# Mutating a nanobody against a bacterial SnoaL-like protein

## The starting design

The starting design was a 117-residue nanobody (VHH) modelled against a bacterial SnoaL-like domain-containing protein, whose sequence here may be only one domain. All structures and binding effects below are computed predictions, not experimental measurements.

Target: MADATTADVQHAIDALIRAFGEHDTAAYFEAFSPDATFVFYTHPVPLPSRDAYRALWTEWESDGFRVLACRSSEQCVTFPAPDVAVLTHRVGTTVRDSTGTVELDERETILFRRRDDSGWIAVHEHLSPQSGPAV

Starting binder: QVQLVESGGGLVQPGGSLRLSCAASRSPFGIYEMGWYRQAPGKERESVASHLIDGTTNYADSVKGRFTISRDNAKNTVYLQMNSLKPEDTAVYYCTTILLVNEKQSWGQGTQVTVSS

The two are predicted to dock like this:
């Protein structure tokens, strides 16, 4: 893979993580294609679109949901095709709502598709808990 | 707190049926368990039925074969189909939820079920 392609994907990754960690809803959802899909262990069915996820997020916000911090580690980026990138990483997230504040330690896979020469957009996210406490 | 909206209680004759429902607000922490408890006058509150996120159901022995709990994940709603009702099923029925991530429990306001002739 060319160094420029890897740098372009890393830029999209960094922008997505920053938008999420800052609770920048507009920037966060613009990181995803309209037809992106989501599998969250905290939601009983797959979400079939960005709009479906945004509607859920908006409902959470009405009850005080906020992302307070997001830290990404153990990033691995692979290219199964020239226009497809796969990020896996460990995510440390501080979130709150009306039931309290929690620290989450999670595993996340995000698939990106090339949008144009330098642009990449997220098309799928799979979220799972990190297996047990770190020892 | 998870908001719970209950409906379906009422007065019914022995042998009759009622269907309780409880819609829960959505939570970023996930709803692990939705279920029903009941409390009859002068008795302690007891578990009636529960439905876990993975589809597992549990029932009190006194209601097995007569009550069926079901969960509509798309509507974030749990139902209790109560058949072959008996006077001893008379109680206030409470919907409850337990969140997945922080294990916080929430309760509905309760709905009266009265079984008498």
């Amino acid at each position: 893979m060319a160094d420029a392609t890897t740098a372009d994907v890393q830029h999209a990754i960094d922008a997505l993580i920053r938008a999420f960690g800052e609770h920048d809803t507009a920037a966060y959802f613009e990181a995803f294609s309209p037809d992106a899909t989501f599998v969250f262990y905290t939601h009983p069915v797959p979400l079939p679109s960005r709009d479906a996820y945004r509607a859920l997020w908006t409902e959470w916000e009405s009850d005080g949901f906020r992302v307070l911090a997001c830290r990404s580690s153990e990033q691995c980026v692979t290219f199964p095709a020239p226009d497809v990138a796969v990020l896996t990483h460990r995510v440390g997230t501080t979130v709150r709502d009306s039931t309290g504040t929690v620290e989450l330690d999670e595993r996340e896979t995000i698939l990106f598709r090339r949008r144009d020469d330098s642009g990449w957009i997220a098309v799928h996210e799979h979220l799972s808990p990190q297996s047990g406490p770190a020892v | 707190q998870v908001q719970l909206v209950e409906s379906g209680g009422g007065l019914v004759q022995p042998g009759g049926s009622l269907r309780l429902s409880c819609a829960a607000s959505r939570s970023p922490f996930g709803i692990y368990e939705m279920g029903w408890y009941r409390q009859a006058p002068g008795k302690e509150r007891e578990s009636v039925a529960s439905h876990l996120i993975d589809g597992t159901t549990n029932y009190a022995d006194s209601v097995k074969g007569r009550f069926t709990i079901s969960r509509d994940n798309a509507k974030n709603t749990v139902y209790l189909q109560m058949n072959s009702l008996k006077p001893e099923d008379t109680a206030v029925y409470y919907c409850t939820t337990i969140l997945l991530v922080n294990e916080k429990q929430s309760w509905g306001q309760g709905t009266q079920v009265t079984v008498s002739s």

Numbering runs sequentially along each chain, with no antibody scheme applied.

In the binder's CDR1, R26 lay against the target's helical residues L56 and E59, forming a salt bridge and a backbone hydrogen bond with E59. P28 rested on target W60 and F65, and F29 on target V95, D97 and V102.

In CDR3, L99 touched target T99, L100 touched Y41, V101 touched V102 and L104, and N102 hydrogen-bonded to T99. From the framework, Q1 made a backbone hydrogen bond with target S98, and N73 met target P44.

Each candidate was built on the working design, the best up to that point, and compared with it.

## I53N

Binder I53, in CDR2, only grazed target Y41. With I53N, predicted affinity about matched that of the working design, which was kept.

N53 made no steady contact with the target, and binder V101 lost its contact with target L104. The isoleucine had probably contributed little.

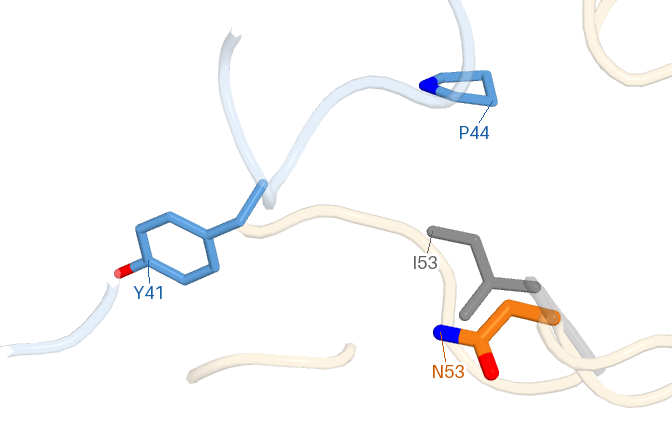
Close-up of I53N with target Y41 and P44, showing the old side chain in gray, the new one in orange and the target's residues in blue. In every panel, a dashed line is a polar contact in that particular model; only those that persist from model to model count as bonds in the text.

## S27T/L99F

Binder S27 lightly touched target T42, W60 and D97, while L99 leaned on target T99. With S27T/L99F in place, the target was predicted to be engaged far worse, and the pair was dropped.

No reliable pose emerged. Both mutations added bulk and might have caused crowding, but their effects could not be separated.

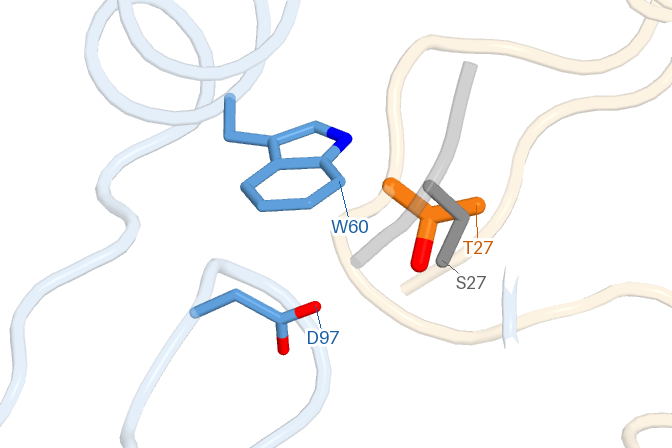
Close-up of S27T with target W60 and D97.

## S27G/F29I

This candidate changed the lightly contacting S27 together with F29, whose ring lay on target V95, D97 and V102. S27G/F29I was a large predicted regression and was not kept.

The binding mode became uncertain. Glycine could have loosened CDR1, and isoleucine offered less surface than the ring, so either might have been responsible.

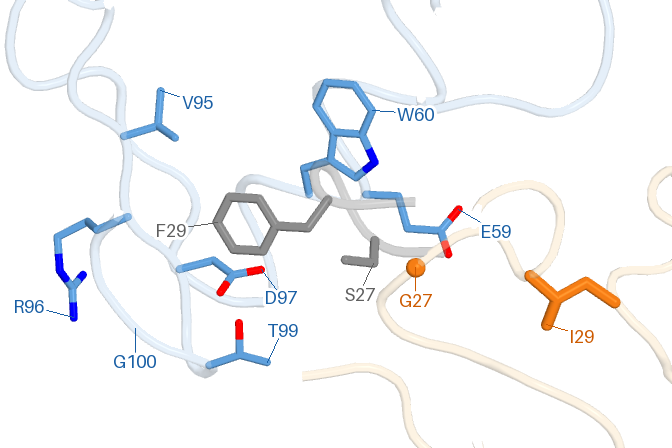
F29I and S27G laid onto the earlier design's pose, with target E59, W60, V95, R96, D97, T99 and G100.

## L99V

Binder L99 had target T99 as its partner. When L99V was made, the expected binding was poorer, so leucine stayed.

V99 had no steady target contact. The hydrogen bond from binder N102 to target T99 disappeared, as did the salt bridge from binder R26 to target E59. Valine branches next to the backbone and may have shifted CDR3, unsettling contacts beyond its own.

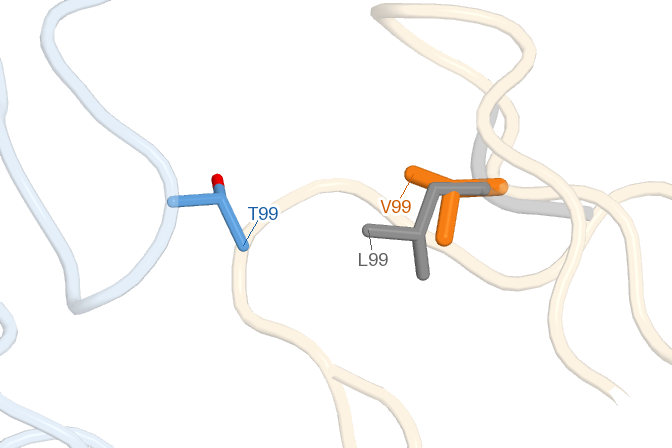
Close-up of L99V with target T99.

## R26N

Binder R26 touched target L56 and held E59 through both a salt bridge and a backbone hydrogen bond. R26N appeared to help predicted binding and entered the working design.

N26 kept the packing on both residues and the backbone bond, and replaced the salt bridge with a hydrogen bond to E59. Binder Q1 gained a backbone hydrogen bond with target D63. A compact amide may have let the binder settle against the helix more easily than a long, flexible arginine did.

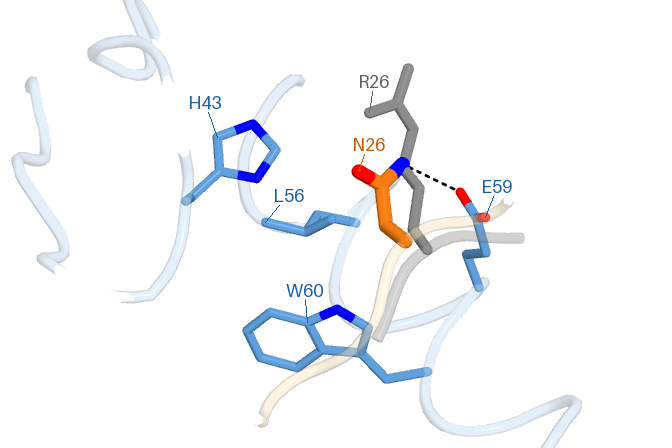
Close-up of R26N with target H43, L56, E59 and W60.

## P28V

Binder P28 sat against the target's aromatic W60 and F65. For P28V, computed binding got better, and the mutation was carried forward.

V28 retained both partners and also reached target V95 and D97, while binder F29 picked up target R96. The branched side chain probably filled this largely hydrophobic patch more fully. Removing the proline ring may also have let the loop adjust.

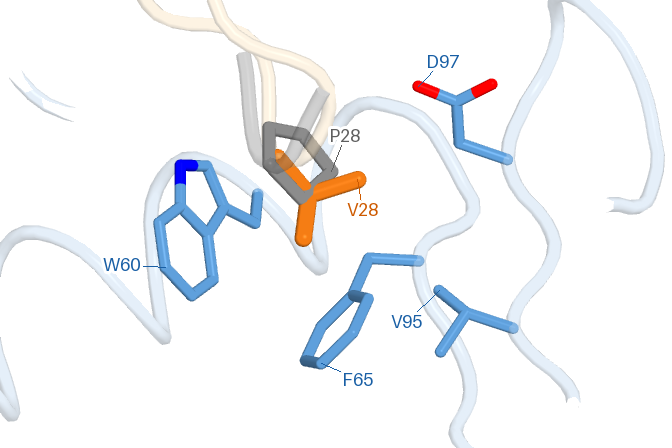
Close-up of P28V with target W60, F65, V95 and D97.

## V28I/G30D

Binder V28 now contacted target W60, F65, V95 and D97, whereas G30 only brushed target T42. The V28I/G30D candidate had far lower predicted affinity and was set aside.

It gave no dependable pose. Isoleucine might have overfilled the patch, or aspartate might have been a poor fit near T42. The pair alone could not distinguish these possibilities.

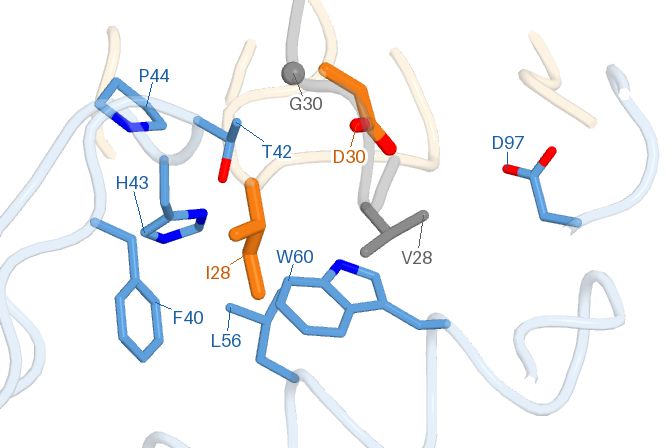
V28I and G30D laid onto the earlier design's pose, with target F40, T42, H43, P44, L56, W60 and D97.

## G30D

Here G30, at the edge of target T42, was changed by itself. With G30D in place, modelled engagement was far worse, and glycine was retained.

Again the pose was unresolved. G30D was thus enough to account for the preceding result, leaving the effect of V28I unknown. The loop may have needed glycine's backbone freedom, or lacked room for a charged side chain.

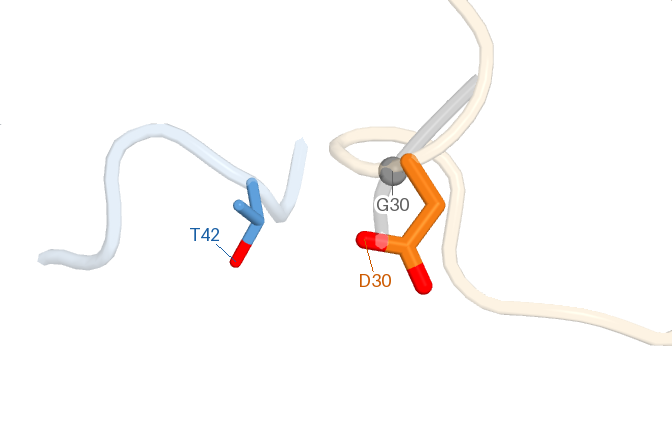
G30D laid onto the earlier design's pose, with target T42.

## I53N/L99N

By this stage binder I53 had no steady target contact, and L99 still rested on target T99. I53N/L99N was a predicted improvement, and both mutations joined the working design.

Neither asparagine contacted the target steadily, and binder V101 lost its packing on target V102, so the contacts did not explain the gain. I53N had been neutral alone, but on an earlier design, and L99N was never tried separately. Neither could be given the credit.

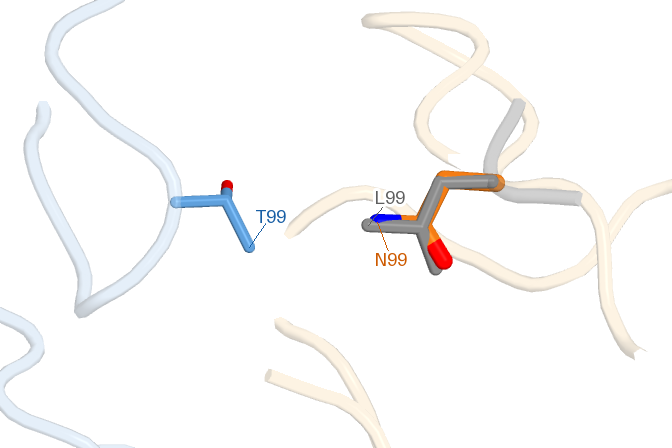
Close-up of L99N with target T99.

## N26S/K104N

Binder N26 touched target L56 and E59 and hydrogen-bonded to the latter, while binder K104, in CDR3, skimmed target T99. Making N26S/K104N gave poorer expected binding, and the working design stood.

S26 kept its packing and backbone bond with E59 but lost the other hydrogen bond and the L56 contact. Binder N104 hydrogen-bonded to target T99, and binder L100 gained target T42. The losses at the helix may have outweighed these gains, though neither mutation was isolated.

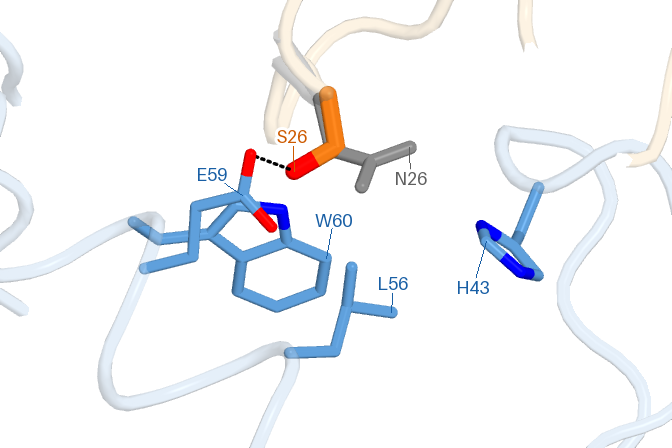
Close-up of N26S with target H43, L56, E59 and W60.

## S27D

Binder S27 lay in light contact with target T42, W60 and D97. S27D appeared to hurt predicted binding badly and was discarded.

The complex had no trustworthy pose. A carboxylate near target D97 could have been repelled, and the larger side chain may simply not have fitted.

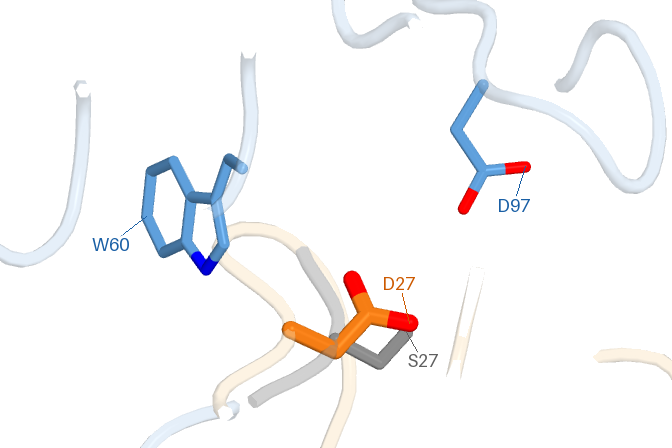
S27D laid onto the earlier design's pose, with target W60 and D97.

## N26D

Binder N26 packed against target L56 and E59, with its amide able to donate a hydrogen bond to the glutamate. For N26D, computed binding got far worse, so asparagine remained.

No pose could be assigned with confidence. Aspartate is nearly the same size as asparagine, which pointed to chemistry as the likely cause: it removed a donor and put a negative charge beside E59.

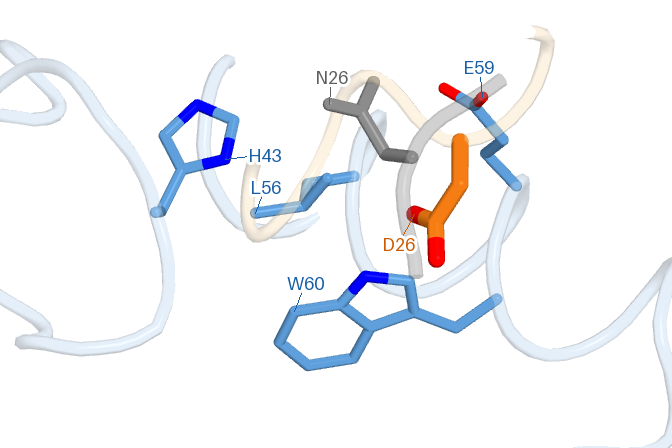
N26D laid onto the earlier design's pose, with target H43, L56, E59 and W60.

## F29V

The ring of binder F29 spanned target V95, D97 and V102. F29V decreased predicted affinity and was not adopted.

V29 reached only V102. Binder V28 lost target V95 and D97, and binder N102 lost its hydrogen bond to target T99, although binder K104 gained one to the T99 backbone. The large ring probably both covered this surface and helped position its neighbor.

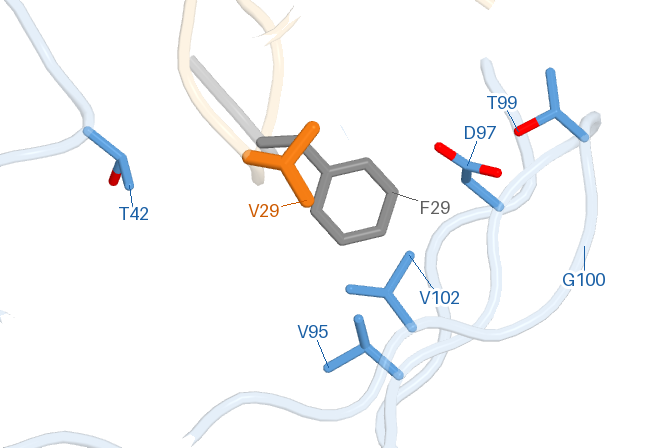
Close-up of F29V with target T42, V95, D97, T99, G100 and V102.

## V101L

Binder V101 now made only glancing contact with target Y41, T42, V102 and L104. With V101L in place, the target was predicted to be engaged better, and the mutation was taken into the working design.

L101 packed against target Y41, T42 and L104. Leucine's extra reach likely closed a gap to this mostly nonpolar surface.

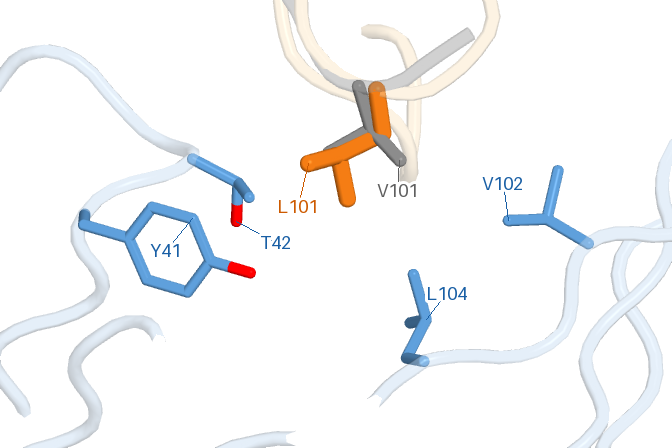
Close-up of V101L with target Y41, T42, V102 and L104.

## S27K

Binder S27 still sat just within reach of target T42, W60 and D97. S27K was a large predicted regression, and serine was kept.

The pose shifted. K27 lay on target L56 and E59, while binder N26 lost L56 and both hydrogen bonds to E59. Binder V28 gained target D63, and F29 gained target T42 and W60. The long lysine probably could not fit in serine's place and pushed the loop out of register. Since both charges fared badly here, limited space was a plausible shared cause.

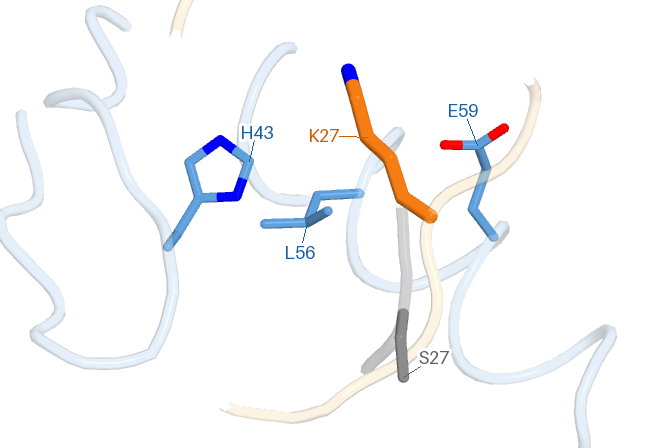
Close-up of S27K, the old binder laid onto the new pose, with target H43, L56 and E59.

## The final design

The best design carried R26N/P28V/I53N/L99N/V101L. Its predicted binding was far better than that of the start, and its interface was modelled with confidence.

Final binder: QVQLVESGGGLVQPGGSLRLSCAASNSVFGIYEMGWYRQAPGKERESVASHLNDGTTNYADSVKGRFTISRDNAKNTVYLQMNSLKPEDTAVYYCTTINLLNEKQSWGQGTQVTVSS

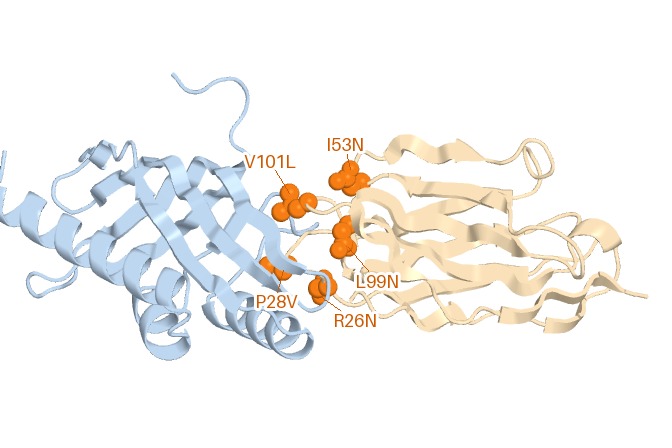
The whole final complex, with the target in pale blue, the binder in pale orange and the side chains that differ from the start as orange spheres.

## What this target wants from a binder

The predictions favored an interface carried mainly by CDR1. At binder position 26 they preferred a compact, neutral hydrogen-bond donor, asparagine, against target L56 and E59. At 28 they favored valine over proline for the patch formed by target W60, F65, V95 and D97. At 29 they preferred a large aromatic ring across target V95, R96, D97 and V102.

In CDR3, the favored design placed leucines at 100 and 101 on target Y41 and T42, with L101 also reaching target L104. Binder N102 and K104 met target T99, while framework Q1 and N73 added contacts with target D63, S98 and P44. Asparagines at binder 53 and 99 were favored as a pair, for reasons that remained unclear.

The predictions argued against aspartate at binder 26, 27 or 30, lysine at 27, and valine at 29 or 99. S27 and G30 hardly touched the target, yet every candidate that changed either was predicted to bind far worse, so these small residues appeared best left in place.